# Edits to a minibinder against a transposase zinc-finger protein

The target was the transposase IS204/IS1001/IS1096/IS1165 zinc-finger domain-containing protein from Caldalkalibacillus.

Target sequence: MKTDIRLPLGLPEFTVLKQEITENKVVIQVETMDPPERCPYCGFQELKKHDQRLRRVRDLPIHNRPVYLIIQLKRWHCTNCQEIFDEHLPSVPKSKHQTHRFRKYVFDMCHGVTISYVSRQVHLPYKTGVGHCGWFSR

Starting binder sequence: SMAERGRKELLEEFPDQPEMVDEVIAMAQRYAEKLGITDAESFGETVEISLEMFMDGNREFLEEMLANIQQ

Predicted structure:
Amino acid sequence: MKTDIRLPLGLPEFTVLKQEITENKVVIQVETMDPPERCPYCGFQELKKHDQRLRRVRDLPIHNRPVYLIIQLKRWHCTNCQEIFDEHLPSVPKSKHQTHRFRKYVFDMCHGVTISYVSRQVHLPYKTGVGHCGWFSR
Amino acid sequence: SMAERGRKELLEEFPDQPEMVDEVIAMAQRYAEKLGITDAESFGETVEISLEMFMDGNREFLEEMLANIQQ
Repeated sequence: MKTDIRLPLGLPEFTVLKQEITENKVVIQVETMDPPERCPYCGFQELKKHDQRLRRVRDLPIHNRPVYLIIQLKRWHCTNCQEIFDEHLPSVPKSKHQTHRFRKYVFDMCHGVTISYVSRQVHLPYKTGVGHCGWFSR
Repeated sequence: SMAERGRKELLEEFPDQPEMVDEVIAMAQRYAEKLGITDAESFGETVEISLEMFMDGNREFLEEMLANIQQ
């Protein structure tokens, strides 16, 4: 029996195309809703879709399940200046594989009072908690 | 070719699973054709996504996702 939960994703640029929810994780296929209005290099509005890329991006967990976004990232071609560019993703830092909110979530868990709280909640030594938090600073 | 290089790299990591490696590479090639991927970096990322989904038993999701991609 299929059980679907309809929750707002909270990432306003994305449309959900498909999701898979298992006991261990959530995988969500998304693409952006709106094409870019202007070339970021010359400002012209004559843009053509060039191709697509897949990006796998971590987002905030849902019910203690890790969430992975599979983004169909569009690339565009400006017919005036001939530049090819990635569409803008407000929720994802350029060249990163985590959303801004996931990076903040991990950062907040790792800093000061948050690290101390996490160590007590998961029964980890304080130093081990600091080590795990450092991997997102890359 | 990108596919031959990708297969060789995956076999180094999974030497005892050549059939799974071949299936992952074939899936990535199908995505690359549909998405217009011609560069090694983007192909490698597609291989990684396909591999992760195969290892998690999500092969059917990959097939369905491929089918709903608009060109």

Binding was never measured, and all structures and outcomes described here were computed predictions.

## L35M and M53I

The binder edits L35M in helix 2 and M53I in helix 3 reduced predicted binding. In the parent sequence, L35 had packed against target Q52 and L54 and shared a backbone hydrogen bond with that glutamine, while M53 had rested on target V27. The mutant could not be placed reliably. Both replacements were hydrophobic, so shape may have mattered at either site.

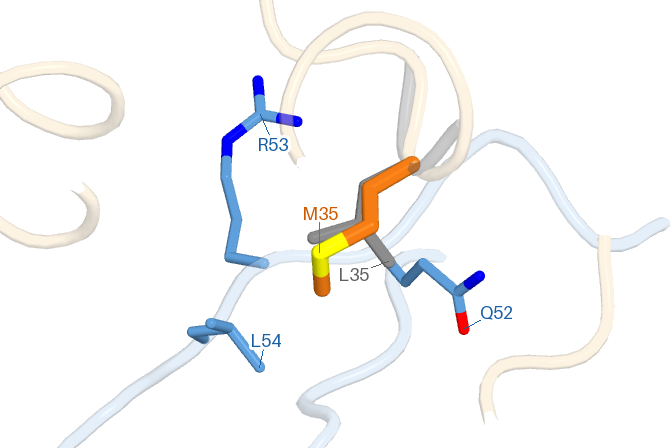
L35M near target Q52, R53 and L54, with the old side chain in gray, the new one in orange and target residues in blue. The close-ups each come from a single predicted structure, whose polar contacts are dashed; the discussion ignores those that don't recur across predictions.

## I37L, D56E, N68F and Q71A

Together, I37L, D56E, N68F and Q71A were predicted to be very harmful. Binder I37 had lain against target R53, and binder D56 had formed a salt bridge with target K25; the other two positions had only grazed the target. No dependable complex emerged to show which edit was responsible.

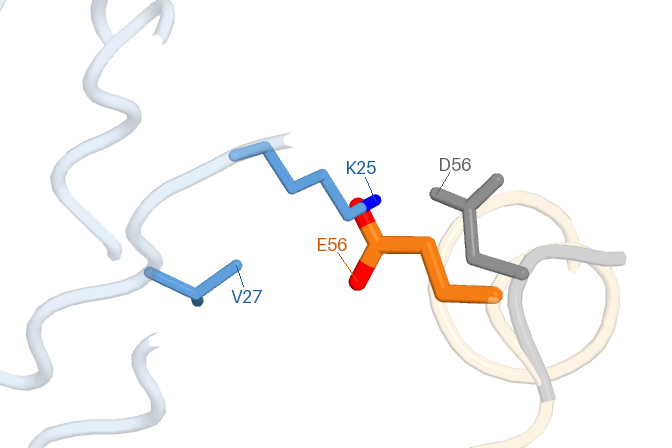
D56E near target K25 and V27, with the mutant overlaid on the parent pose.

## K8E, M20F, Y31I and M53Q

Predicted affinity was lower with K8E, M20F, Y31I and M53Q. Binder K8 and M20 had made no steady target contact, whereas Y31 and M53 had covered target L54 and V27, respectively. A smaller or more polar residue may have suited those hydrophobic spots less well, although the mutant's placement was uncertain.

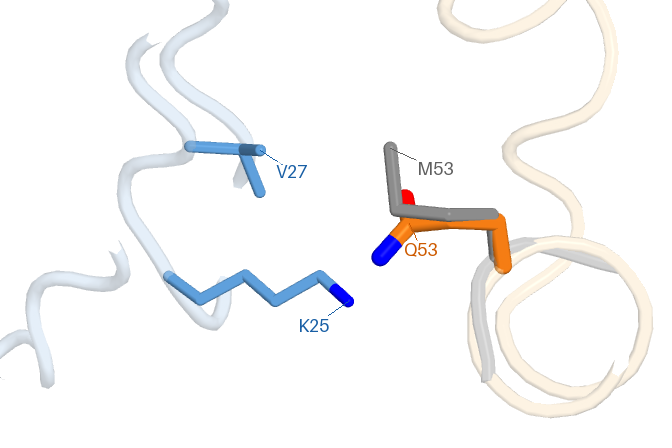
M53Q beside target K25 and V27.

## D39P, S42R, E45D and E64R

The calculation strongly disfavored D39P, S42R, E45D and E64R. Binder D39, E45 and E64 had formed salt bridges with target R53, R55 and K18, respectively, and binder S42 had hydrogen-bonded to target R53. The mutant had no reliable pose. Removing two acids and adding two arginines plausibly caused repulsion from this basic surface.

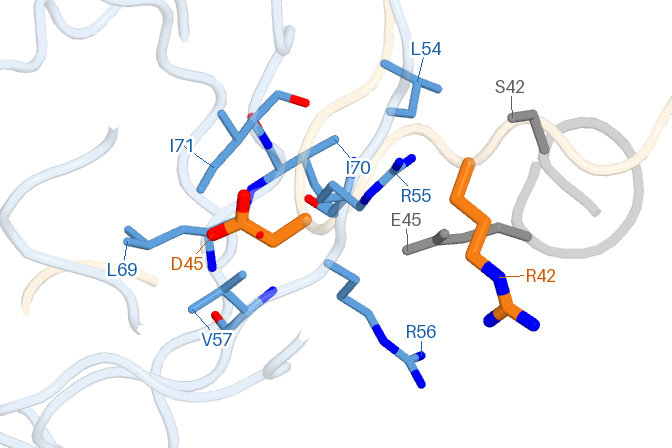
E45D and S42R, superimposed on the parent pose near target L54, R55 and R56.

## P18E

P18E left predicted binding essentially unchanged. Neither proline nor glutamate at this helix 2 position contacted the target steadily, which probably explained the tolerance. The starting design remained the parent sequence.

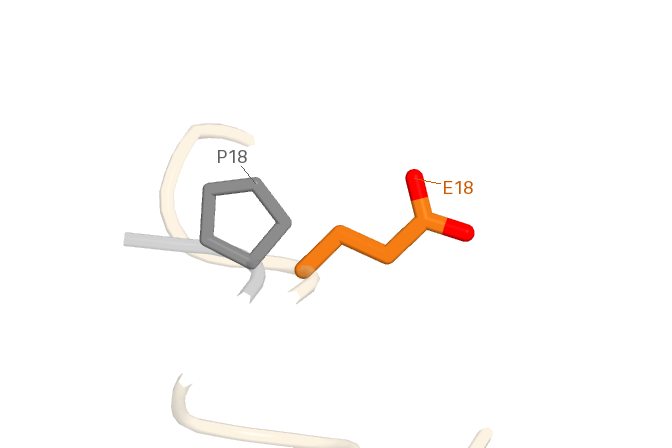
P18E, with no target residue close enough to be drawn.

## I49W and F61Y

I49W and F61Y were predicted to diminish binding sharply. Binder I49 in helix 3 had nestled against target L54, R55 and R56, and binder F61 in helix 4 had lain across target K18, Q19, E20 and V27. The bulkier indole or the added hydroxyl may have fitted poorly, but no trustworthy pose was available to distinguish them.

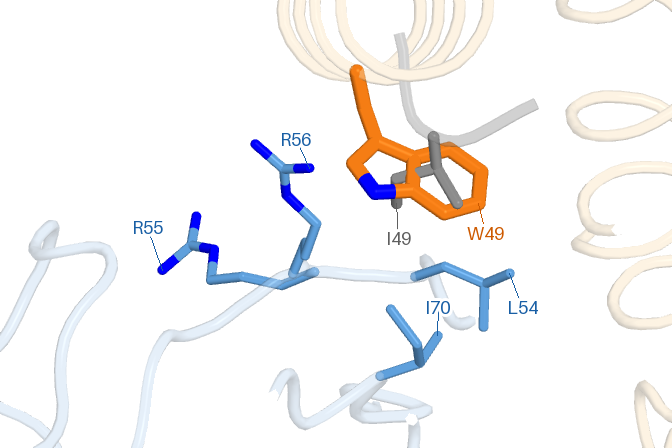
I49W among target L54, R55, R56 and I70.

## L35E, T46Y, N68F and Q70E

The mutant carrying L35E, T46Y, N68F and Q70E had much lower predicted affinity, and its placement was unresolved. Binder T46 and N68 had only brushed the target, and Q70 had made a backbone hydrogen bond to target Q52. One possible cause was the charge introduced where binder L35 had met hydrophobic target L54.

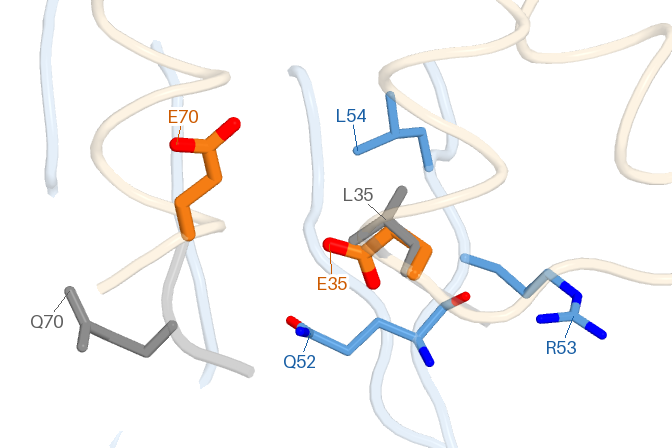
L35E and Q70E, laid onto the parent pose beside target Q52, R53 and L54.

## M53L and D56S

M53L and D56S, both in helix 3, improved predicted binding. Leucine preserved the methionine's contact with target V27, while serine replaced the aspartate's packing and salt bridge at target K25 with a hydrogen bond. Leucine's lower flexibility or serine's smaller desolvation cost could have contributed, though neither edit was tested alone. Both entered the parent sequence.

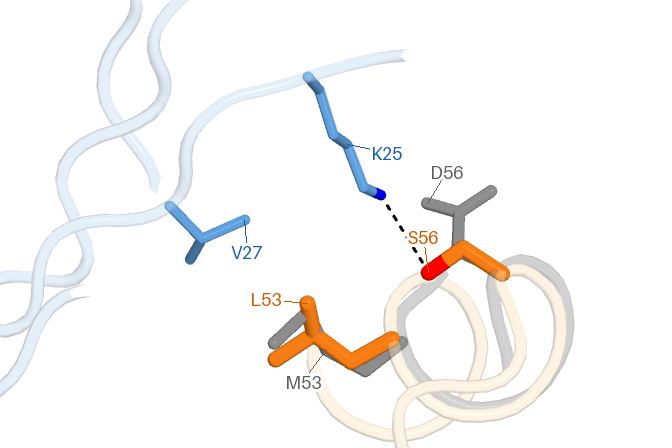
M53L and D56S beside target K25 and V27.

## I37T

The loop edit I37T was predicted to boost binding and was carried forward. Isoleucine had packed only against target R53, whereas threonine also reached target D51 and Q52. Binder D39 switched its salt bridge from target R53 to R75, while approaching the like-charged target D51, and binder L35 gained contact with target R53. Binder S42 lost its hydrogen bond to that arginine, and binder L53 loosened from target V27. The smaller, polar residue may have let the loop settle better against this polar strand.

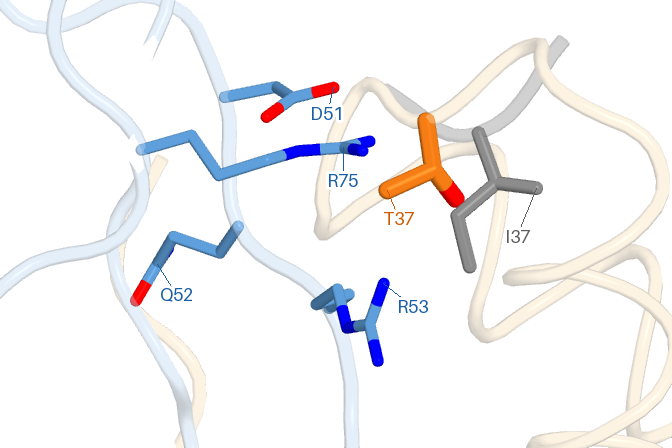
I37T with target D51, Q52, R53 and R75.

## T46V and L53W

Predicted binding was greatly reduced by T46V and L53W. Both helix 3 residues had made only glancing contacts, T46 with target L54 and L53 with target K25 and V27. The mutant could not be positioned with confidence. Tryptophan may have been too large, although loss of the threonine hydroxyl could also have mattered.

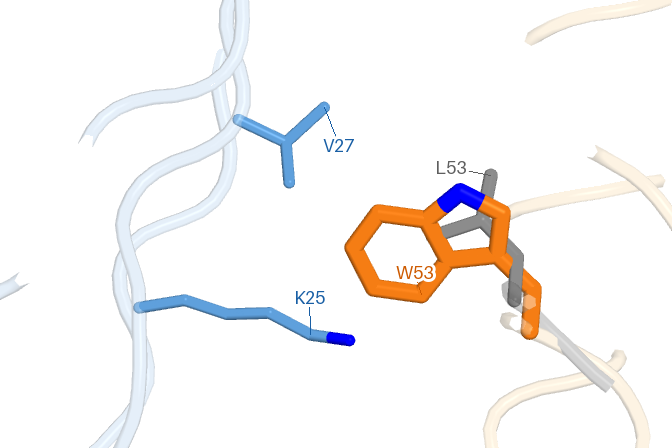
L53W next to target K25 and V27.

## I49D and Q70L

I49D and Q70L were heavily disfavored by the calculation, which found no convincing complex. Aspartate put a charge where binder I49 had packed against target L54, R55 and R56, suggesting that this site needed nonpolar contact despite its arginines. An effect at binder Q70, previously linked to target Q52 by a backbone hydrogen bond, could not be excluded.

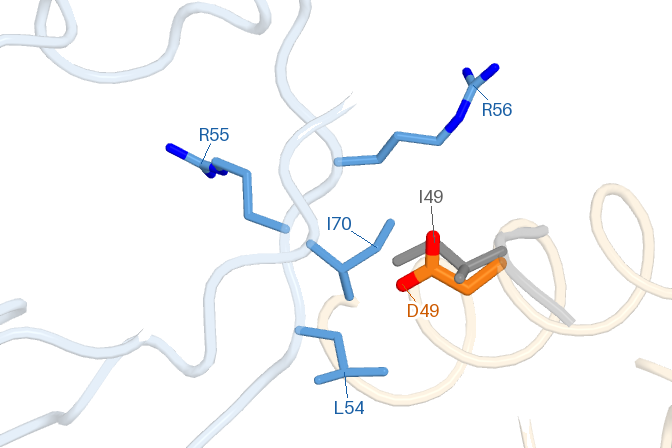
I49D, overlaid on the parent pose among target L54, R55, R56 and I70.

## L35K

L35K alone was predicted to be very harmful. The binder's leucine had packed along target Q52, R53 and L54, whereas the lysine mutant lacked a reliable pose. Lysine probably sacrificed hydrophobic contact while bringing a positive charge close to target R53.

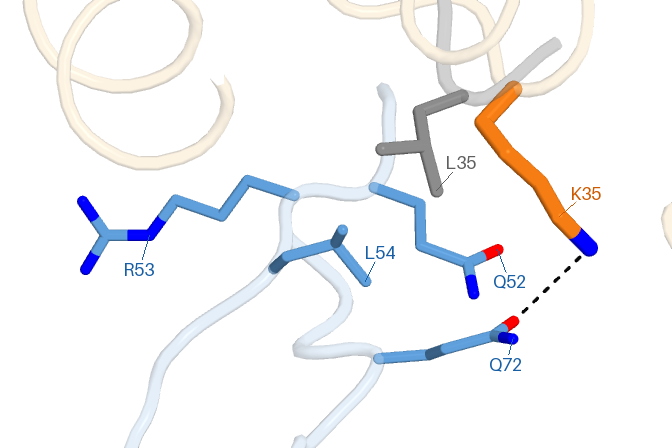
L35K near target Q52, R53, L54 and Q72.

## A67E

A67E in helix 4 was predicted to be harmless, with no clear gain. Neither residue engaged the target steadily, although binder E52 gained packing against target R56 in the mutant. The edit was not retained.

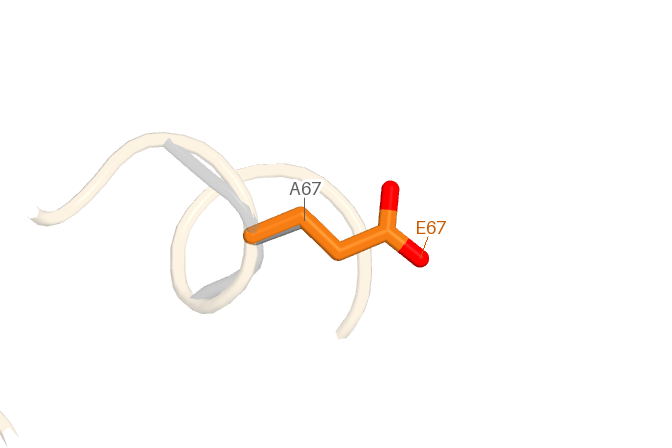
A67E, with no target residue near enough to be shown.

## I69L

Predicted affinity was lower after I69L in the binder's C-terminal loop. Isoleucine had only skimmed target Q29, Q52 and Q72, whereas leucine packed against the last of these. Binder L35 and Q70 also gained contacts with target Q72, and Q70 reached target E31, but binder N68 lost its hydrogen bond to target Q29. That loss may have mattered, though the contacts did not clearly explain the result.

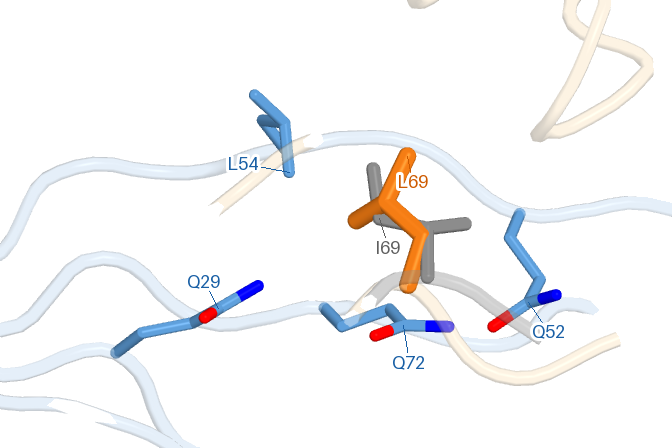
I69L with target Q29, Q52, L54 and Q72.

## E48D, N58M, E60D and L62A

The combination of E48D, N58M, E60D and L62A was predicted to be helpful and became the parent sequence. Of these binder positions, only loop residue 58 contacted the target steadily. Asparagine had hydrogen-bonded to target E20 and K25, whereas methionine spread over target E20, T22 and V27. Binder E45 also gained a salt bridge with target R55, and binder I49 reached target I70. Added nonpolar contact was a plausible explanation, but no edit was isolated.

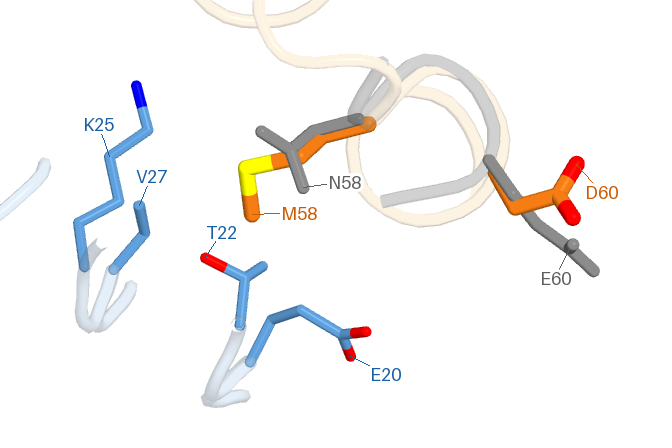
N58M and E60D with target E20, T22, K25 and V27.

## T37H and M65L

T37H and M65L greatly reduced predicted binding. Binder T37 had packed against target R53, but histidine only grazed target Q52 and R53. Leucine in helix 4 kept the methionine's packing with target Q29 and I70 and added target L54, yet lacked the backbone hydrogen bond to target Q29. Binder E45 and I49 both lost packing against target R55, suggesting that one or both edits had shifted the interface.

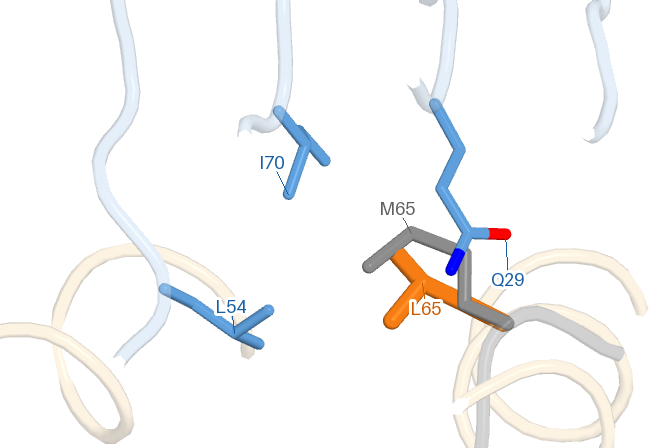
M65L beside target Q29, L54 and I70.

## The combined edits and the target's preferences

The best design carried I37T, E48D, M53L, D56S, N58M, E60D and L62A. Its interface was modelled with confidence, and its predicted binding was greatly improved over the start.

Final binder sequence: SMAERGRKELLEEFPDQPEMVDEVIAMAQRYAEKLGTTDAESFGETVDISLELFMSGMRDFAEEMLANIQQ

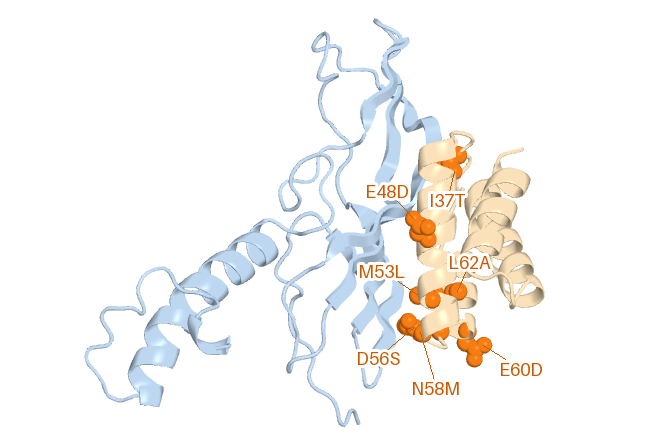
The final complex, with the target in pale blue, the binder in pale orange and side chains that differ from the start as orange spheres.

The predictions favored hydrophobic side chains along the target's strands. Binder Y31, L35 and I49 gathered around target L54; binder I49, L53 and M65 met target I70; and binder M58 and F61 covered target E20 and V27. Around these contacts, acidic binder D39, E45 and E64 paired with target R75, R55 and K18. Small polar residues were favored at binder position 37 and, together with M53L, at position 56. Backbone hydrogen bonds tied binder L35 and Q70 to target Q52, and binder M65 to target Q29.

The calculation disfavored L35K and I69L individually. Evidence from combined edits also argued, less directly, against acids at binder positions 35 and 49, tryptophan at 49 and 53, and arginines facing the target's basic residues. Overall, the predictions favored closely fitting nonpolar side chains bordered by acidic and small polar ones.